User: What surface of the target does this minibinder cover? The target is a DUF2384 domain-containing protein from Pseudoxanthomonas sp. GM95, or possibly one domain of it.

Target: MNASLALLDTAIEQDILSVAGLLESSPQAVMDWYHAVPIRALGDETAAELVCQGRGSAVMAFLWAVIEIELETNW

Starting binder: SEAIRRAAKAFVGVLLLLHILKLHREGINPKTREEKYAFMEKALDFVEEEVRKLLKENPEIPEEAREEILAIIAHWKRRLRELKEAAKAQ

Model: It covers two mostly helical stretches, around target D15 to E24 and M60 to T73. Hydrophobic L22, M60, W64 and L71 lie among acidic D15, E68, E70 and E72, and all three binder helices reach this surface. The structures and binding changes discussed here are computed, and no measurement confirms them.

User: What does R79E do to the starting binder?

Model: It is predicted to impair binding greatly. R79, in helix 3, hydrogen-bonds to the backbone of target E70 and lies against L71 and T73. Glutamate keeps only the L71 contact, and binder Y37 and M40 lose contacts too. A shorter, negative side chain probably suits this acidic region poorly.

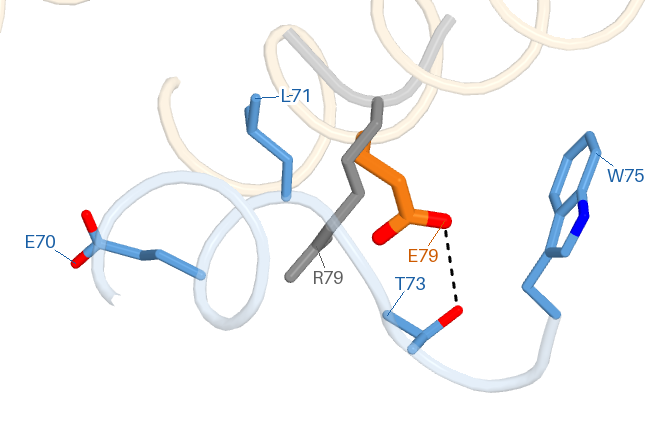
R79E near target E70, L71, T73 and W75, with the old side chain gray, the new one orange and target residues blue. Only one of the repeated predictions is pictured each time, with dashes for its possible hydrogen bonds; only those that persist from model to model count as bonds in the text.

User: And L16M, in helix 1?

Model: This mutant scores above the start and becomes the running best. Both side chains rest on target W64, though flexible methionine may fit the ring better. Elsewhere, binder R5 gains a salt bridge with target E72 and contact with W75, and binder L17 reaches target V19.

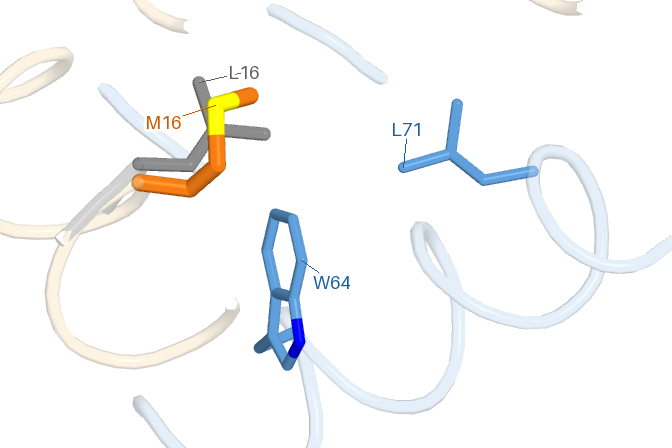
L16M beside target W64 and L71.

User: How does L17Y/L83R compare with that?

Model: Predicted binding is far weaker. In the running best, L17 touches target V19, M60 and W64, and L83 in helix 3 touches target E70. The mutant has no reliable placement on the target. Both leucines become larger and more polar, and either substitution could be responsible.

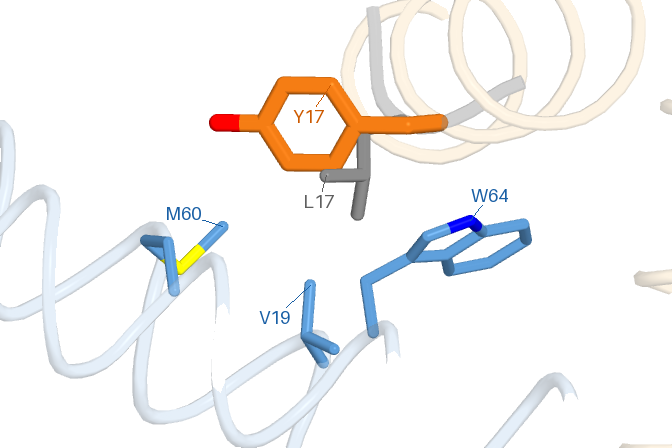
L17Y with target V19, M60 and W64.

User: What about R5I/I72W?

Model: It scores far below the running best, and the prediction cannot settle on a bound arrangement. Binder R5 in helix 1 and I72 in helix 3 both touch target W75, and R5 also pairs with target E72. Lost charge or added bulk might explain it, but the pair does not separate them.

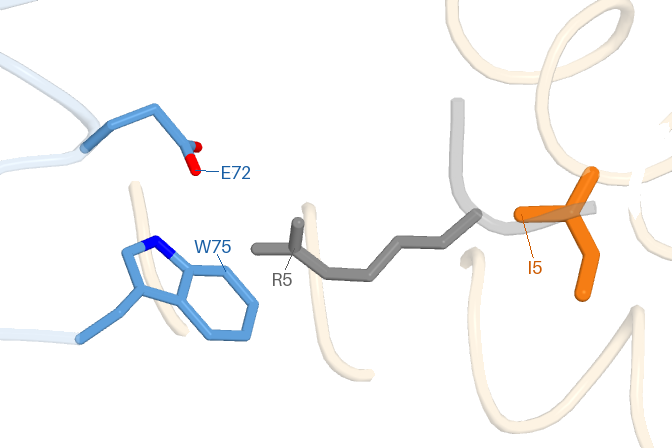
R5I, overlaid on the earlier design's pose, near target E72 and W75.

User: What happens with L80Q?

Model: This is expected to be a much weaker binder. L80, in helix 3, lies against target L71. Glutamine keeps that contact and adds a hydrogen bond to the L71 backbone, but binder R5 loses its contacts and Y37 its hydrogen bond. Burying a polar amide here may cost more than the new bond repays.

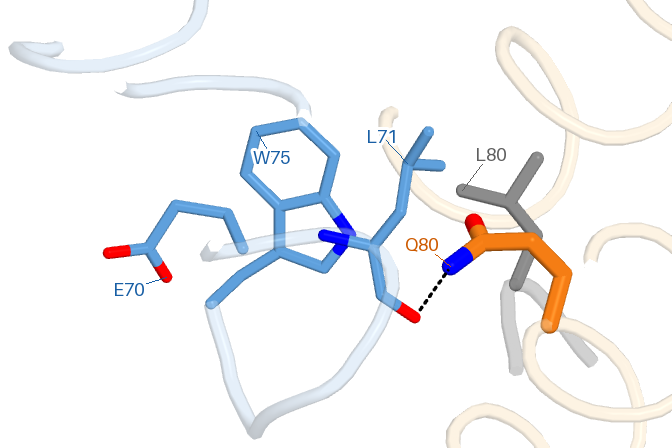
L80Q among target E70, L71 and W75.

User: How does E26A/H75R fare?

Model: It is predicted to improve binding, so both substitutions join L16M in the running best. Position 26, in helix 1, has no lasting target contact either way. In helix 3, R75 trades histidine's hydrogen bond to the target L71 backbone for a salt bridge with E72, still touching target W75. Binder K9 gains a salt bridge with target E68 but fits less closely against E72, and R5 loses its contacts. Both substitutions make the binder more positive, which plausibly suits an acidic surface, but neither can be credited alone.

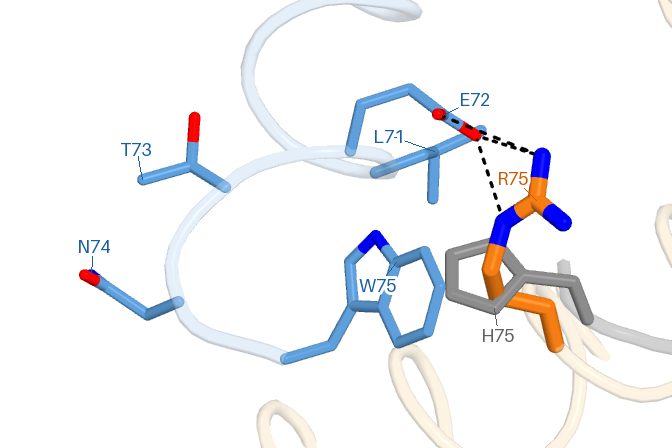
H75R beside target L71, E72, T73, N74 and W75.

User: What does G13E do?

Model: Predicted binding is much weaker, with no dependable model of the complex. G13, in helix 1, only grazes target W64. There may be little room for a side chain, and glutamate would also bring negative charge near target E68.

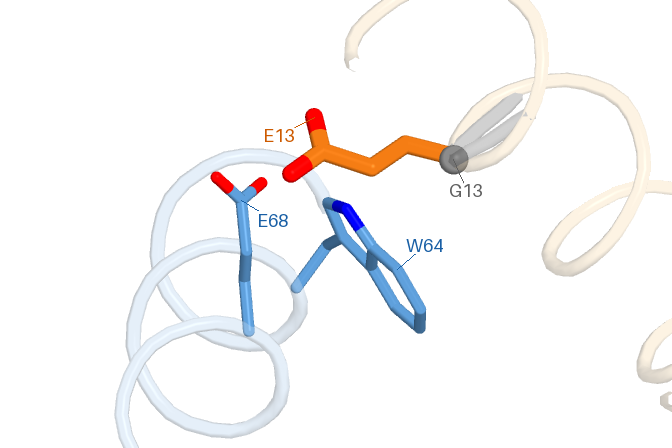
G13E, overlaid on the earlier design's pose, near target W64 and E68.

User: And H24F?

Model: The mutant is expected to be a stronger binder, and H24F is carried forward. H24, in helix 1, touches target S18 and hydrogen-bonds to its backbone. Phenylalanine gives up that bond but spreads across S18, V19 and L22. Covering this largely hydrophobic patch seems worth more than the polar contact.

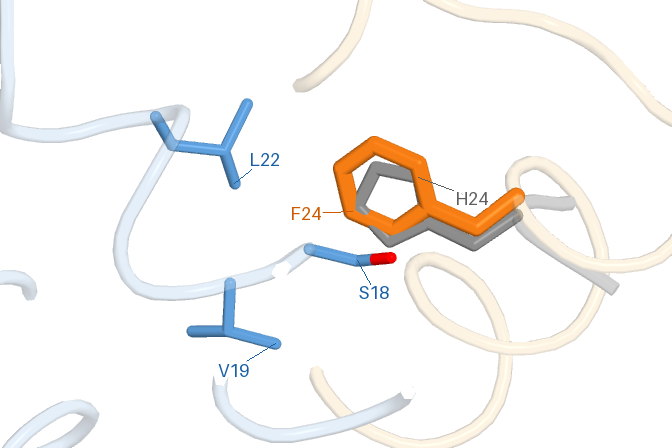
H24F against target S18, V19 and L22.

User: What is the effect of L17H?

Model: It scores below the running best. Histidine touches target M60 and W64 just as leucine does, while binder L21 gains contact with M60 and Y37 loosens against target E70. These shifts explain little, but a polar ring probably matches this nonpolar site less well, which would also fit the mutant containing L17Y.

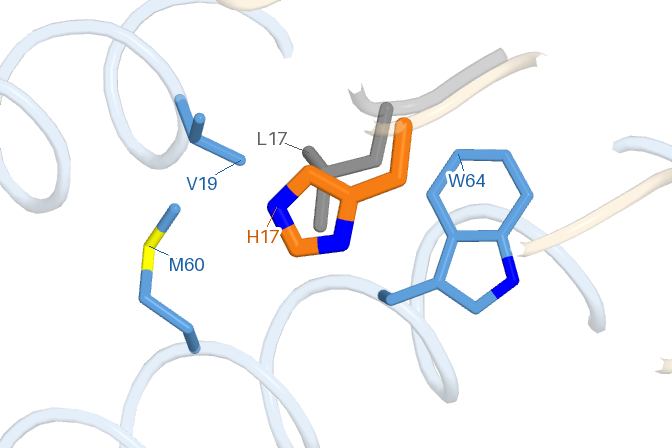
L17H with target V19, M60 and W64.

User: How about L21F, a turn further along helix 1?

Model: L21F is predicted to impair binding. Leucine touches target D15, and phenylalanine extends to V19 and M60 as well. The contacts do not explain the decline, and they show that touching more of the target need not help.

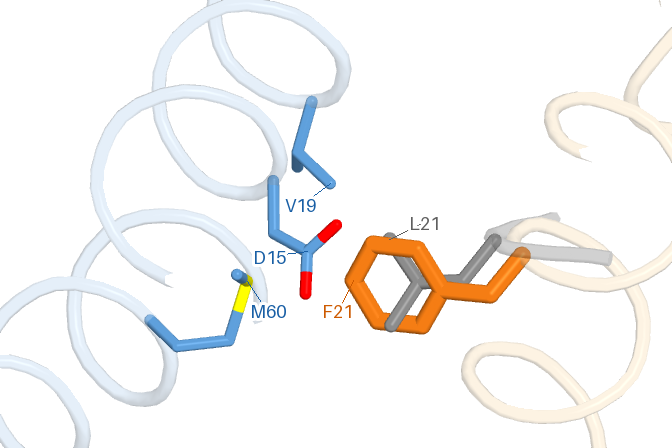
L21F near target D15, V19 and M60.

User: What does P30A change?

Model: Predicted binding is far weaker, and the binder's position becomes uncertain. P30 sits in the loop between helices 1 and 2 and only brushes target L22. Its rigid ring may matter more for holding the loop in shape than for direct contact.

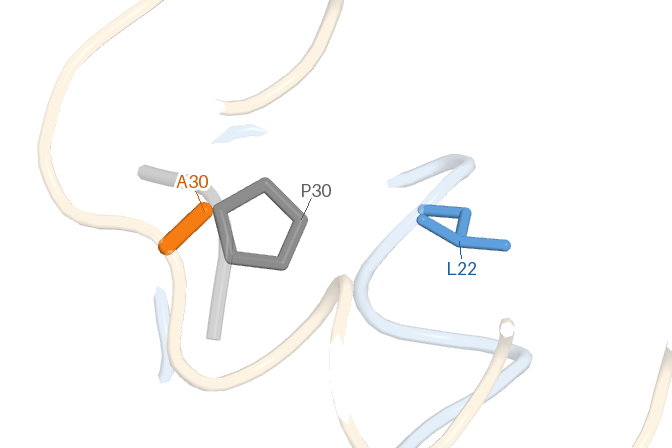
P30A, overlaid on the earlier design's pose, beside target L22.

User: And L21G?

Model: It is expected to be a weaker binder. Glycine loses leucine's contact with target D15 and tends to destabilize helices. Taken with L21F, this suggests that a medium-sized side chain fits best here.

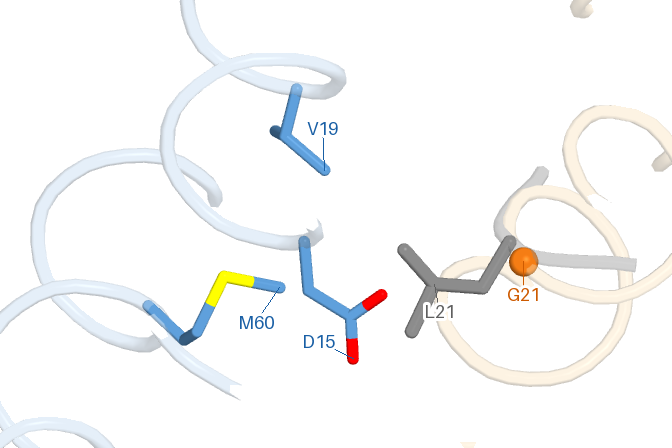
L21G near target D15, V19 and M60.

User: What happens with F39D, in helix 2?

Model: The mutant scores far below the running best, with no trustworthy bound structure. F39 is one of several binder side chains gathered around target L22. Aspartate probably opens a gap in that hydrophobic cluster and puts a charge where water cannot easily reach it.

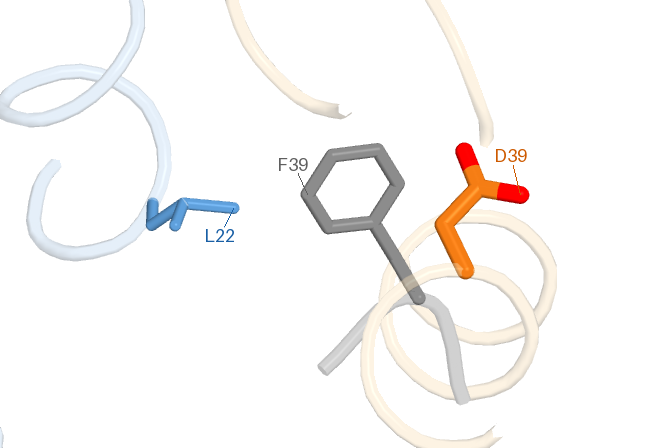
F39D, overlaid on the earlier design's pose, beside target L22.

User: How does L80V fare?

Model: Predicted binding is about the same, so L80 stays. Valine hardly reaches target L71, and binder M40 loses contact with target L22. Compared with L80Q, this suggests that staying nonpolar matters more here than close contact.

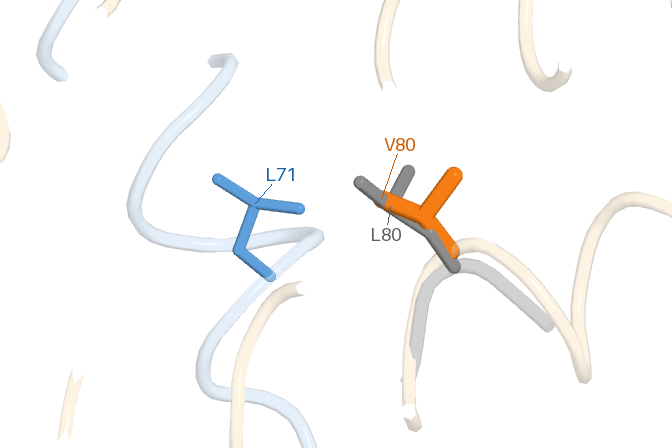
L80V beside target L71.

User: What about R25K?

Model: It scores level with the running best and is not kept. R25, in helix 1, forms a salt bridge with target D15, which lysine only skims. Binder R79 meanwhile gains contact with target W75. The bridge appears dispensable, at least while the positive charge remains.

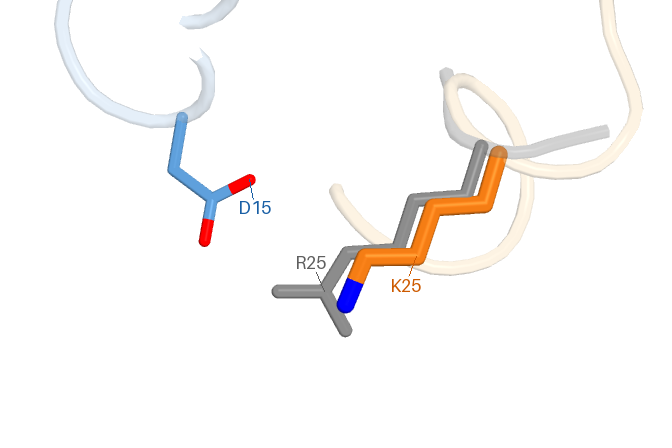
R25K near target D15.

User: And Y37H?

Model: Predicted binding is essentially unchanged, and Y37 remains. This helix 2 tyrosine lies against target E70 and hydrogen-bonds to it, whereas histidine makes no persistent contact. The salt bridge from binder K9 to target E68 also goes. These polar links may contribute little because water competes for them.

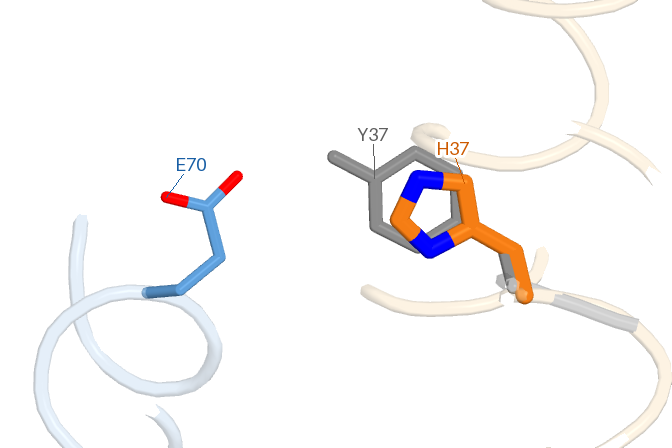
Y37H near target E70.

User: What does K36V do?

Model: The mutant is expected to bind about as well as the running best, which keeps K36. From helix 2, lysine hydrogen-bonds to the backbones of target G21 and E24 and touches L22. Valine retains only the L22 contact. Binder R33 gains a hydrogen bond to the L22 backbone, perhaps compensating, and binder M40 shifts from target L22 to L71.

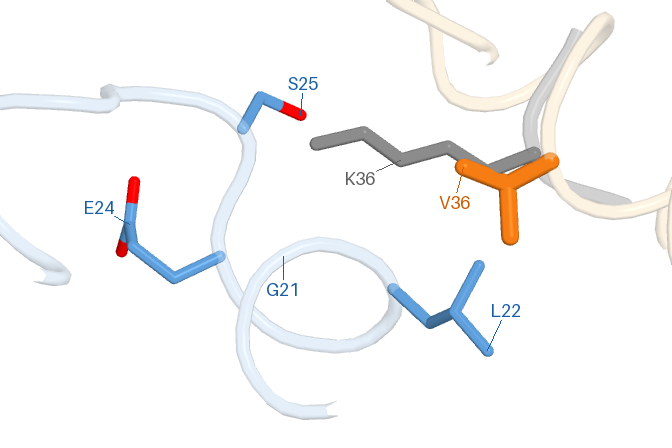
K36V with target G21, L22, E24 and S25.

User: How does G13Y compare?

Model: It is predicted to impair binding severely. Tyrosine makes fuller contact with target W64 than glycine does, yet fares poorly, as glutamate does. Since one is neutral and the other charged, size is the likelier shared cause: a side chain here may hold helix 1 away from the target.

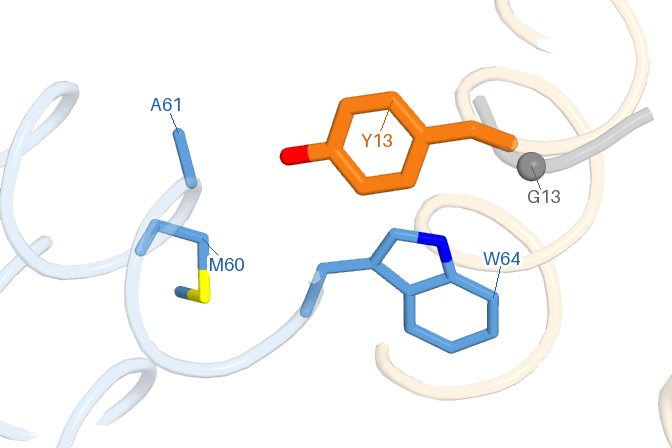
G13Y near target M60, A61 and W64.

User: And F39Y/R79T?

Model: This is expected to be a far weaker binder. Y39 still touches target L22 but adds a hydroxyl to that cluster. T79 keeps contact with target L71 and hydrogen-bonds to its backbone, replacing arginine's bonds to the E70 and T73 backbones. Binder K9 loses its bridge to target E68. Both positions also fare badly in single mutants, so either substitution could be responsible.

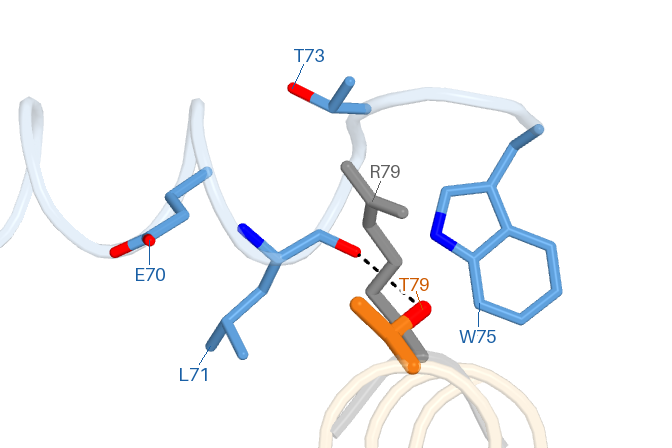
R79T among target E70, L71, T73 and W75.

User: Which design is best overall, and what does this target want from a binder?

Model: The best carries L16M/H24F/E26A/H75R and scores far above the start, with a confidently predicted interface.

Final binder: SEAIRRAAKAFVGVLMLLHILKLFRAGINPKTREEKYAFMEKALDFVEEEVRKLLKENPEIPEEAREEILAIIARWKRRLRELKEAAKAQ

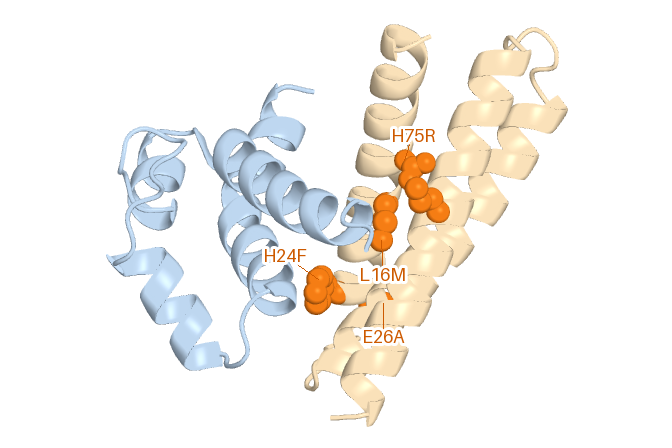
The whole final complex, with the target pale blue, the binder pale orange and side chains that differ from the start as orange spheres.

The predictions favor well-fitted hydrophobic cover. Binder M16 and L17 meet target W64, F24 and F39 close around target L22, and position 80 faces target L71 with leucine or valine. Leucine is preferred at binder position 21, glycine at 13 beside target W64, and proline at 30 in the loop.

Along the acidic stretch from target E68 to E72, they favor positive side chains, most clearly binder R79, which also bonds to the backbone. Binder R75 fits this pattern, though its evidence is shared with E26A. The polar contacts of binder R25, K36 and Y37 appear individually replaceable.

The predictions argue against bulk at binder position 13, polar side chains at 17 and 80, and negative charge at 39 and 79. An extra contact or hydrogen bond is no guarantee of stronger predicted binding: the side chain also has to suit its site in size and polarity.